The target is a helix-turn-helix domain protein from Rhodomicrobium: MPDKSLSSETSPAEPPKRKRALPVLAKKRAPDSQPEREIFARNLRKSRIDAGLSQRELAAVTGIAQAHISELENAMHNVCIDTMVKLAQAMRKPLFQMFQP

The starting antibody Fv, numbered sequentially along each chain (H: marks heavy-chain residues, L: light-chain residues, and target residues have no prefix): VH: EVQLQQSGAELVRPGALVKLSCKASGFTSTSDFIHWVKQRPEQGLELIGWILLVGDYAIYDPKFQDKASITADTSSNTAYLQLSSLTSEDTAVYYCAREDPYLGSYWGQGTTLTVSS VL: DIKMTQSPSSMSASLGESVTITCKASRDISKSLSWYQQKPWKSPKTLIYYADNLQDGVPSRFSGSGSGQDYSLTISSLESDDTATYYCLQLLRSPLTFGSGTKLELK

This is the structural model for those sequences.
């Protein structure tokens, strides 16, 4: 299981002595908040539940990881149009309806 | 022109396995929802199951879960229906249909399967 | 499972008459419903999709309507070519379910 990921580090992070001034600000960042992302997230969850699909079933049908579907339903991640199309198709819904408030 | 071309009629014995095909052509989109439908002469239309052509996972009506296997080959735009342990109850016409939420749906010509007993 | 109750199961009507066929879903299906025509020995042909959209190539005398649980197909001026069996299909939730069909015959 290694290791490729951690070394950045080295230390990265090796920065000088005053490393802490900026990390506090970064920890407080909210996710990017586009209204369309939140509208899509809400409609995705509603449409999936209306279709009687679990997140796992939607993942299996579309080939999209279940964790990614969960993140999209919580507006925690960007989504490309091809992914939006696959999700809408699995629920037999025109894509434009996923953006209705 | 948009077409769904299904494989030819099959005459098979009980207990056999058969694989029917449905090739889509004339479509510009590869993101197709394909479903399979069974029709016996005295009965209406019954859904067997469906698949997205780009996906690896089919969803079935429960009464066909142990009878049917639906797969797809995206490179050839072809969906397949495999039926196993055939009996006289499987004698029917089998249709494939492509559904599009913006353009409606298109149906194949049907494949007649006869299980002789 | 969503049950589709289609009525009538059969009907006879005269040329030029207007007829209506109904499908009632056991729960709200949000217009996720299509109508099909099937003539003897032929594959089904789509008439209406998403409750009220006319499929390309279908005559405008066919129309669909409805929302929630209640949907209708209307043929506003029957022609002899309309002798067929008509089916609805709900497409909201698996298993996708057909109505039992309506056989339309001309007098």
């Amino acid at each position: 299981m290694p290791d490729k990921s951690l070394s950045s580090e080295t230390s990265p992070a090796e920065p000088p002595k005053r490393k802490r001034a900026l990390p506090v600000l970064a920890k407080k960042r909210a996710p990017d908040s586009q209204p369309e992302r939140e509208i899509f997230a809400r409609n995705l969850r509603k449409s999936r539940i209306d279709a009687g699909l679990s997140q796992r079933e939607l993942a299996a049908v579309t080939g999209i990881a279940q964790a990614h579907i969960s993140e999209l339903e919580n507006a925690m991640h960007n989504v490309c149009i091809d992914t939006m199309v696959k999700l809408a198709q699995a629920m037999r819904k025109p894509l434009f309806q996923m953006f209705q408030p | 022109e948009v077409q769904l071309q299904q494989s030819g009629a099959e005459l098979v014995r009980p207990g056999a396995l058969v694989k029917l095909s449905c090739k889509a052509s004339g479509f510009t989109s590869t993101s197709d929802f394909i479903h399979w439908v069974k029709q016996r002469p005295e009965q209406g239309l019954e859904l067997i199951g469906w698949i997205l052509l780009v996906g690896d996972y089919a969803i079935y009506d429960p009464k066909f879960q142990d009878k049917a296997s639906i797969t797809a080959d995206t490179s050839s735009n072809t969906a397949y229906l495999q039926l196993s342990s055939l009996t006289s109850e499987d004698t029917a016409v089998y249709y494939c249909a492509r559904e599009d939420p913006y353009l409606g749906s298109y149906w194949g010509q049907g494949t007649t399967l006869t299980v002789s007993s | 499972d969503i049950k589709m109750t289609q009525s009538p199961s059969s009907m006879s009507a005269s040329l030029g008459e207007s007829v209506t066929i109904t499908c009632k879903a056991s729960r709200d299906i949000s217009k996720s419903l299509s109508w099909y025509q099937q003539k003897p020995w032929k594959s089904p042909k789509t008439l209406i999709y998403y409750a009220d959209n006319l499929q390309d190539g279908v005559p405008s005398r066919f129309s669909g309507s409805g929302s929630g649980q209640d949907y209708s197909l209307t043929i506003s001026s029957l022609e002899s070519d309309d002798t067929a069996t008509y089916y609805c299909l709900q497409l909201l939730r698996s298993p996708l379910t057909f109505g039992s069909g309506t056989k339309l015959e001309l007098k």

Every structure and binding effect described here is a computational prediction, not a measurement.

The first mutant is L:S94P, in CDR-L3, where the serine only grazes A51. The variant's affinity for the target is estimated to be lower than that of the running best, the starting design. The model cannot place it reliably on the target. Proline restricts the backbone and removes an amide hydrogen, which may disturb this stretch of the loop.

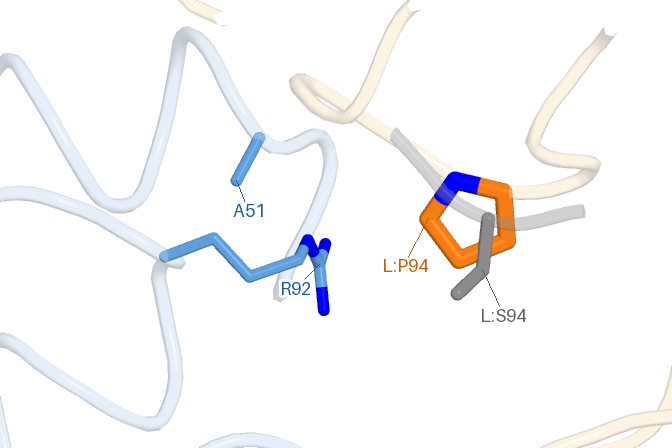
L:S94P near target A51 and R92, with the old side chain in gray, the new one in orange and target residues in blue. Dashes in these pictures mark polar contacts in a single prediction; the text goes by what most predictions agree on, which may be fewer bonds.

L:S94T puts threonine in place of the same serine beside A51. Grafting it onto the running best leaves the predicted grip about unchanged. Threonine also just brushes A51, while L:R93 loses its hydrogen bond to I49 and H:Y102 leaves F96. The added methyl group seems to find nothing useful to do.

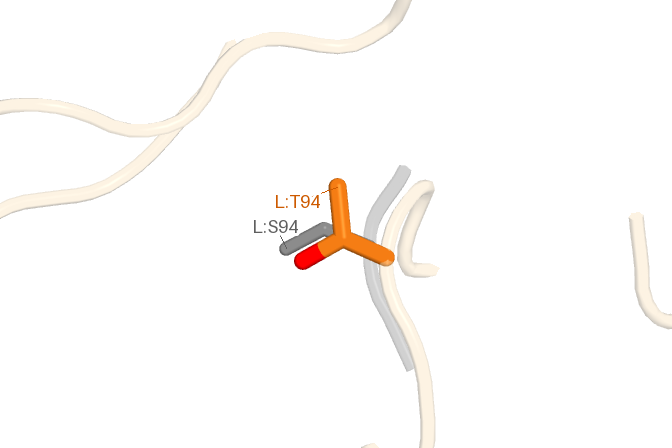
L:S94T, with no target residue close enough to be drawn.

H:S31A + H:P101G changes a CDR-H1 serine whose backbone hydrogen-bonds to Q89 and a CDR-H3 proline that rests on K93 and P94. The predicted verdict is an equivalent binder. The alanine lies against V85 and K86, the glycine skims Q89, and H:F33 shifts from R92 to V61, Q89 and A90. H:L52 loses V61 and H:Y102 its bond to the L95 backbone, so gains and losses may cancel.

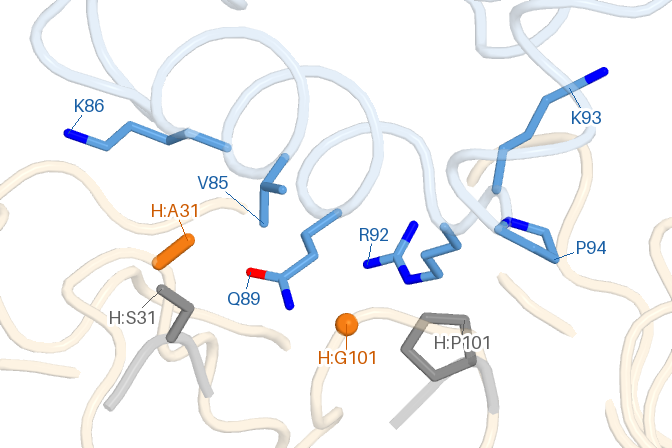
H:S31A + H:P101G with target V85, K86, Q89, R92, K93 and P94.

L:R93T replaces a CDR-L3 arginine that hydrogen-bonds to the backbone of I49 and D50 and lies across A51 and G52. This variant's affinity is estimated to be lower than that of the running best, and no dependable binding geometry emerges. I49 to A51 form the end of a helix, where exposed backbone carbonyls suit a long, positively charged hydrogen-bond donor. Threonine is probably too short to stand in, and it carries no charge.

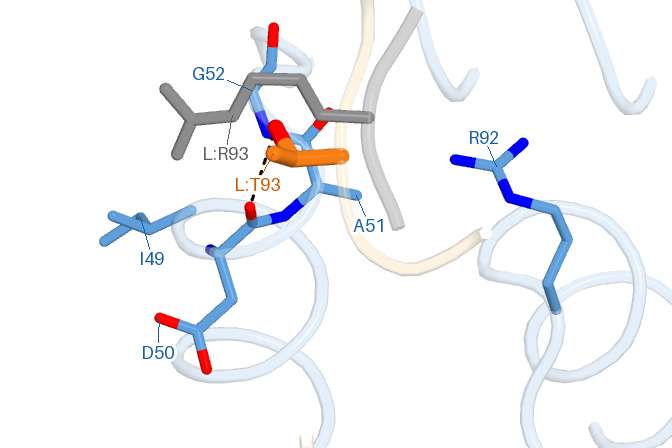
L:R93T with target I49, D50, A51, G52 and R92.

H:L52F + H:Y57R alters CDR-H2, where the leucine contacts V61, T62 and A90 and the tyrosine covers A60 and V61. Grafting the pair onto the running best leaves its modelled grip much the same. The phenylalanine meets T62 and K86, the arginine keeps only A60, and H:Y102 loses F96. This part of the interface appears able to accommodate different large side chains.

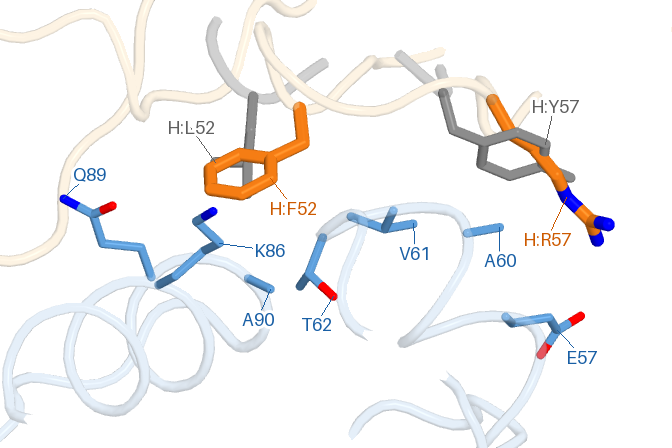
H:L52F + H:Y57R with target A60, V61, T62, K86 and A90.

H:Y57F + L:Y50D + L:R93K changes the tyrosine over A60 and V61, a CDR-L2 tyrosine that touches P94 and hydrogen-bonds to Q97, and the arginine at the I49–G52 helix end. The computed verdict is an impaired binder, and its position on the target is uncertain. Lysine keeps the charge but lacks arginine's broad, flat hydrogen-bonding group. That could explain the result, though either tyrosine replacement may also contribute.

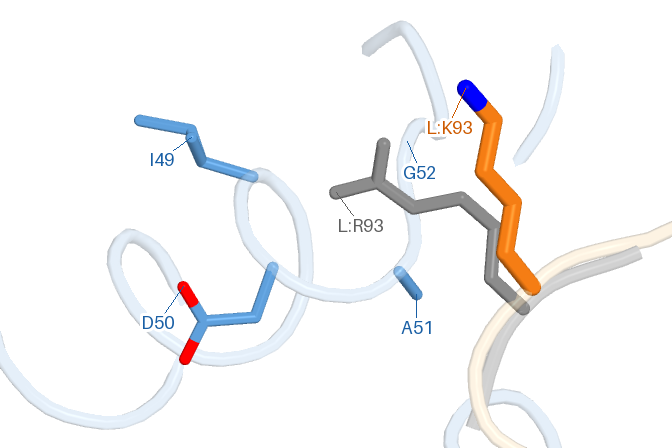
L:R93K with target I49, D50, A51 and G52.

H:Y102R replaces the CDR-H3 tyrosine that leans on P94 and F96 and hydrogen-bonds to the L95 backbone. The variant's affinity is estimated to be close to that of the running best. The arginine makes no lasting contact, while H:F33 picks up Q89 and A90. Either the tyrosine contributes little or the new contacts make up for it.

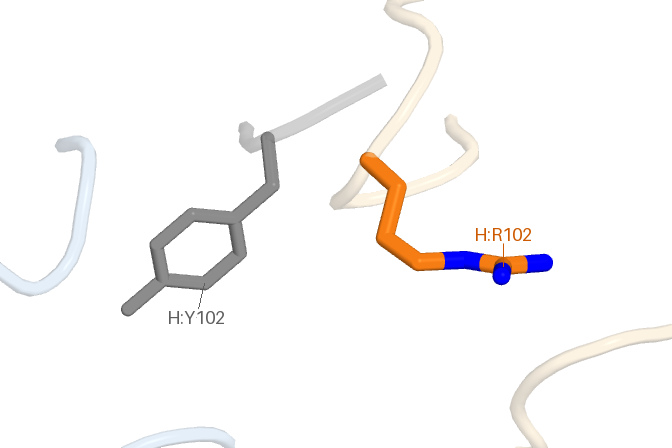
H:Y102R, with the old binder laid onto the new pose and no target residue near enough to be drawn.

L:L91A + L:L92T + L:R93L rewrites CDR-L3 residues that contact R92, D50 and the I49–G52 stretch, respectively. Grafting these onto the running best is predicted to loosen its grip. The model settles on no clear arrangement of the complex. A leucine side chain cannot supply the arginine's hydrogen bonds, which is a plausible cause, but its effect cannot be separated from that of its altered neighbors.

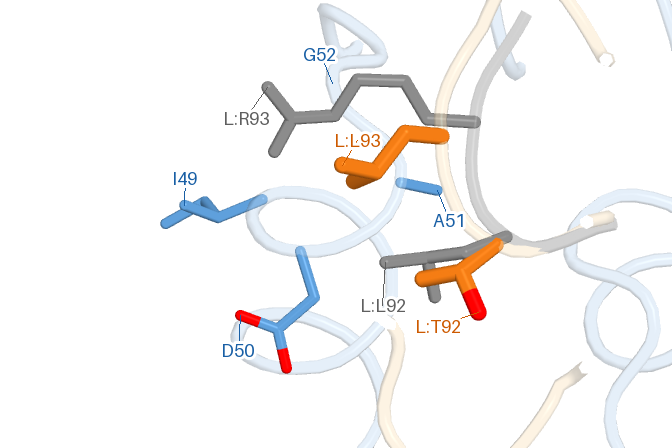
L:R93L and L:L92T, with the variant laid onto the earlier design's pose beside target I49, D50, A51 and G52.

H:L52R changes the leucine that sits against V61, T62 and A90. The modelled verdict is an equivalent binder. The arginine hydrogen-bonds to the backbone of V61 and T62 but brings its positive charge close to K86. H:F33 moves from R92 to Q89 and A90, and H:Y102 loses F96. Repulsion and lost packing may offset the new bonds.

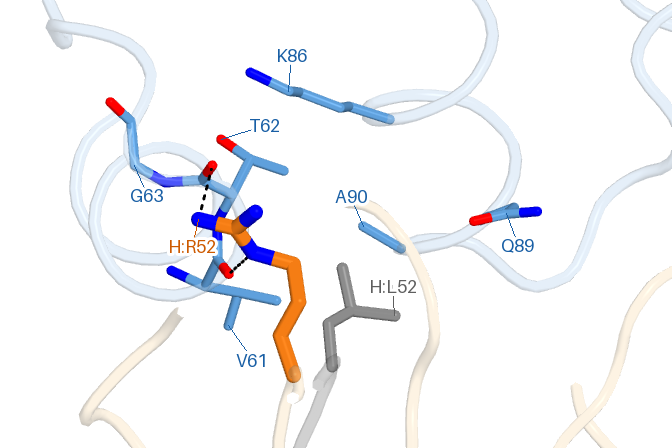
H:L52R with target V61, T62, G63, K86, Q89 and A90.

H:F33H + H:Y57G replaces the CDR-H1 phenylalanine lying on R92 and the CDR-H2 tyrosine over A60 and V61. This variant's affinity is estimated to be higher than that of the running best, and it takes over that role. The histidine contacts Q89, A90 and R92, hydrogen-bonding to the Q89 backbone and to R92. The glycine forms a backbone-to-backbone hydrogen bond with A60. H:H35 now bonds to R92 and H:I59 reaches L53 and E57, while H:P101 and L:Y50 come away from P94. A polar ring probably suits this site, and removing the tyrosine may let CDR-H2 sit closer, but neither replacement is tested alone.

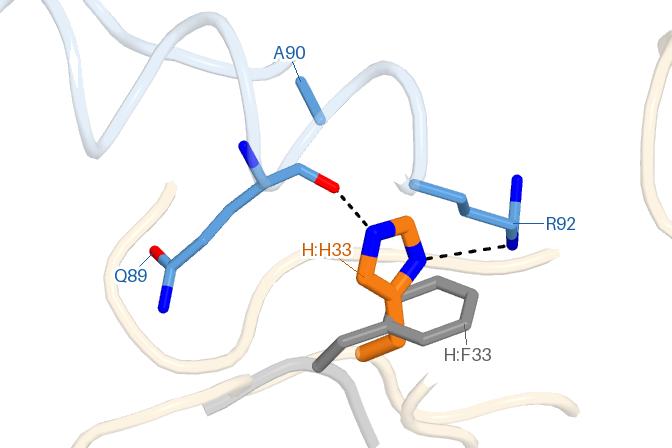
H:F33H with target Q89, A90 and R92.

L:L92P replaces a CDR-L3 leucine that now only skirts D50 and A51. Grafting it onto the running best greatly loosens the predicted grip. Proline touches the same residues just as lightly, and H:W50 loses contact with R92. These small contact changes do not explain so large a drop. Proline may strain the backbone immediately before L:R93.

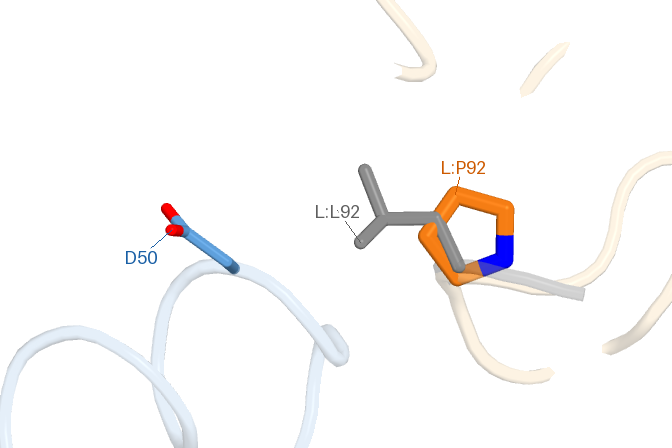
L:L92P with target D50.

L:S94N changes the serine whose backbone, in the running best, hydrogen-bonds to that of A51. The predicted verdict is a greatly improved binder, which becomes the running best. Asparagine keeps that bond, adds another from its side chain to the A51 backbone, and nestles against L53. Its amide probably reaches a backbone group that serine and threonine are too short to engage. The gain comes even though H:H33 loses its packing against Q89 and A90 and its bond to R92.

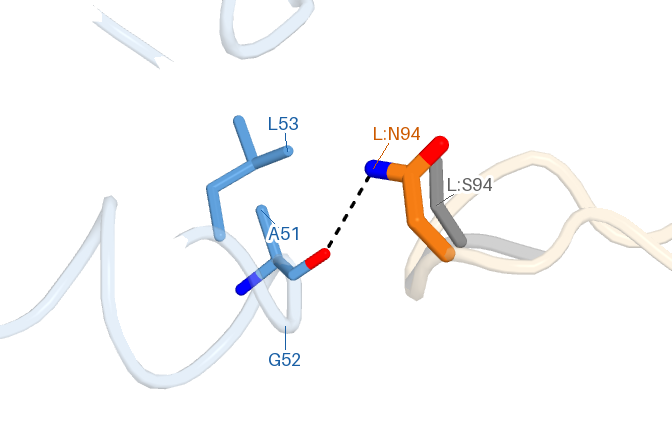
L:S94N with target A51, G52 and L53.

H:S29T + H:A58V + L:N94S changes a serine at the fringe of Q89, an alanine with no regular target contact, and the asparagine that holds A51 and L53. The variant's affinity is estimated to be far lower than that of the running best. Neither new heavy-chain residue engages the target, and the restored serine only grazes A51. H:I59 loses L53 and E57 and H:S31 its packing against Q89, although H:H33 and H:W50 regain contacts around R92. Undoing L:S94N is the likeliest cause, given its effect alone.

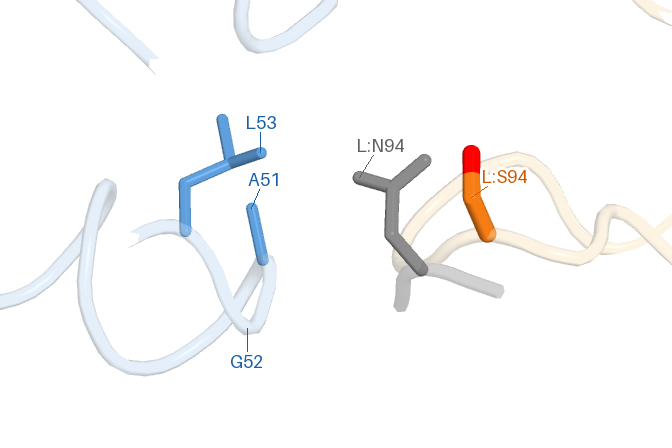
L:N94S with target A51, G52 and L53.

H:L52V + L:R93L shortens the leucine on V61 and A90 and replaces the arginine bonded to I49 and D50. Grafting both onto the running best is expected to loosen its grip sharply. No trustworthy model of the complex results. This fits the other mutants lacking L:R93 and suggests that the asparagine next door cannot compensate, although the smaller valine may add to the loss.

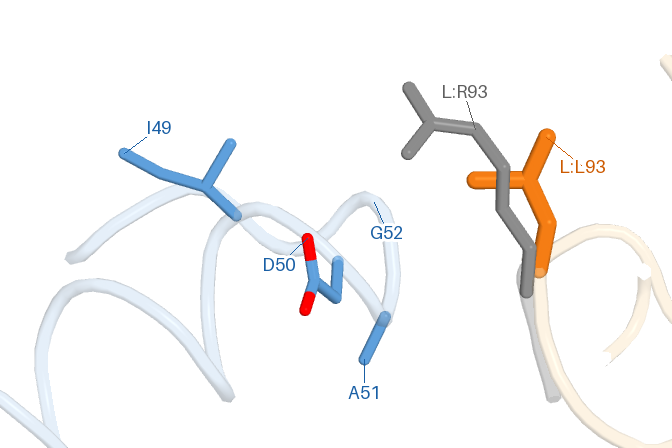
L:R93L with target I49, D50, A51 and G52.

H:Y102H replaces the CDR-H3 tyrosine, which at this stage touches only P94. The computed verdict is an equivalent binder. Histidine, like arginine earlier, makes no persistent contact, so the packing against P94 seems to be worth little.

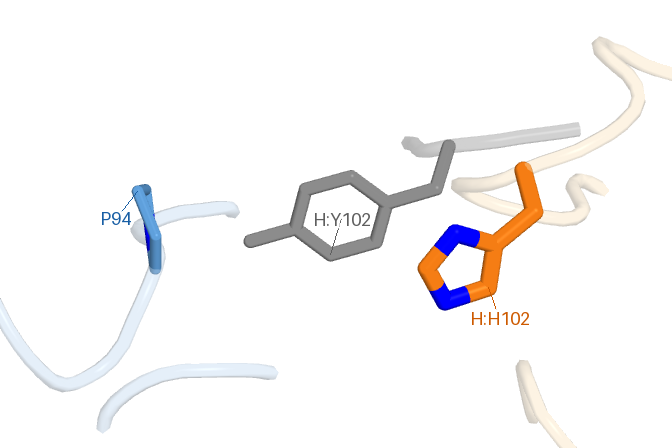
H:Y102H with target P94.

H:S31G + H:P101L + L:S32Y changes a serine that touches and hydrogen-bonds to Q89, along with a CDR-H3 proline and a CDR-L1 serine that both stay clear of the target. This variant's affinity is estimated to be higher than that of the running best, and all three replacements are carried forward. The new tyrosine lies against R92 and hydrogen-bonds to its backbone, and H:Y102 gains a bond to that backbone too. The glycine and leucine only brush Q89 and R92, respectively. Closer enclosure of R92 is a likely reason, though no single replacement can be credited.

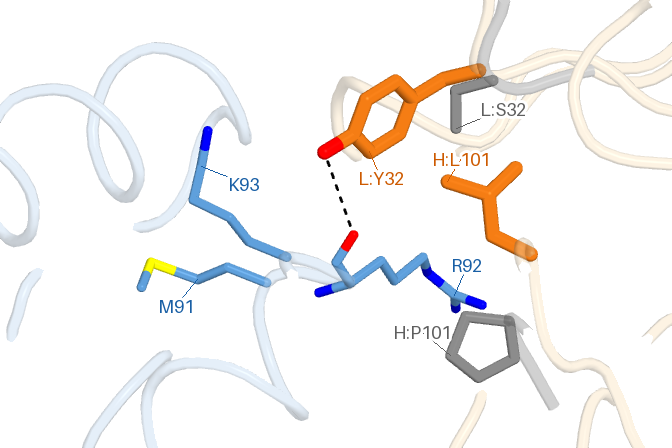
L:S32Y and H:P101L with target M91, R92 and K93.

H:G57S + H:I59F + H:L101E changes the glycine bonded to A60, the isoleucine spanning L53, E57 and V61, and the leucine at the edge of R92. Grafting them onto the running best loosens its predicted grip. The serine keeps the A60 bond, the phenylalanine retains L53 and E57 but not V61, and the glutamate lies loosely by K93 and P94. H:E99 gains a salt bridge with R92, but H:L52 loses V61 and H:Y102 its bond to the R92 backbone. Poorer coverage of V61 and the lost bond may outweigh the new charge pair.

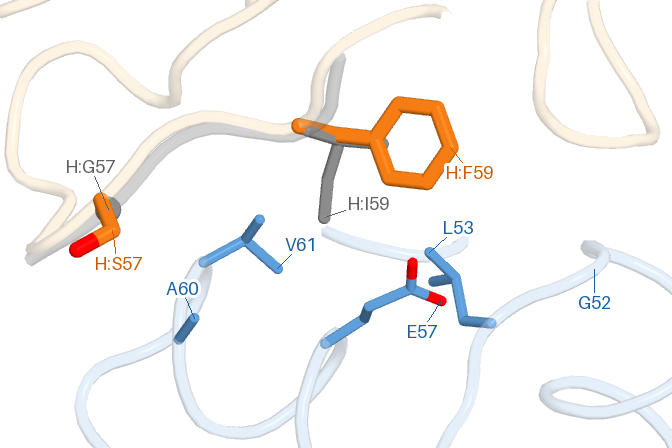
H:I59F and H:G57S with target L53, E57, A60 and V61.

The best design overall carries H:S31G + H:F33H + H:Y57G + H:P101L + L:S32Y + L:S94N. It is predicted to bind far better than the starting design, with a confidently modelled interface.

Its sequence is: VH: EVQLQQSGAELVRPGALVKLSCKASGFTSTGDHIHWVKQRPEQGLELIGWILLVGDGAIYDPKFQDKASITADTSSNTAYLQLSSLTSEDTAVYYCAREDLYLGSYWGQGTTLTVSS VL: DIKMTQSPSSMSASLGESVTITCKASRDISKYLSWYQQKPWKSPKTLIYYADNLQDGVPSRFSGSGSGQDYSLTISSLESDDTATYYCLQLLRNPLTFGSGTKLELK

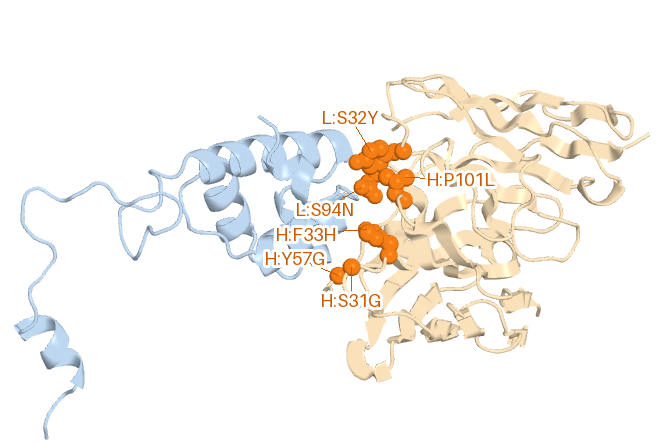
The whole final complex, with the target in pale blue, the binder in pale orange and side chains that differ from the start as orange spheres.

The predictions favor, above all, side chains that hydrogen-bond to the target's backbone at the I49–A51 helix end. Arginine at L:93 serves I49 and D50, and asparagine at L:94 serves A51 while touching L53. Around R92 they favor rings that can also hydrogen-bond: histidine at H:33 and H:35 and tyrosine at L:32, with L:L91 packed alongside. The nonpolar patch of L53, V61 and A90 is covered by H:W50, H:L52 and H:I59, while glycine at H:57 lies backbone to backbone with A60.

H:52 tolerates phenylalanine or arginine, and H:102 arginine or histidine, in the backgrounds tried, but with no predicted gain. The models argue against proline at L:92 or L:94, against giving up L:R93 or L:N94, and, less firmly, against changes that uncover V61, even when a salt bridge forms elsewhere.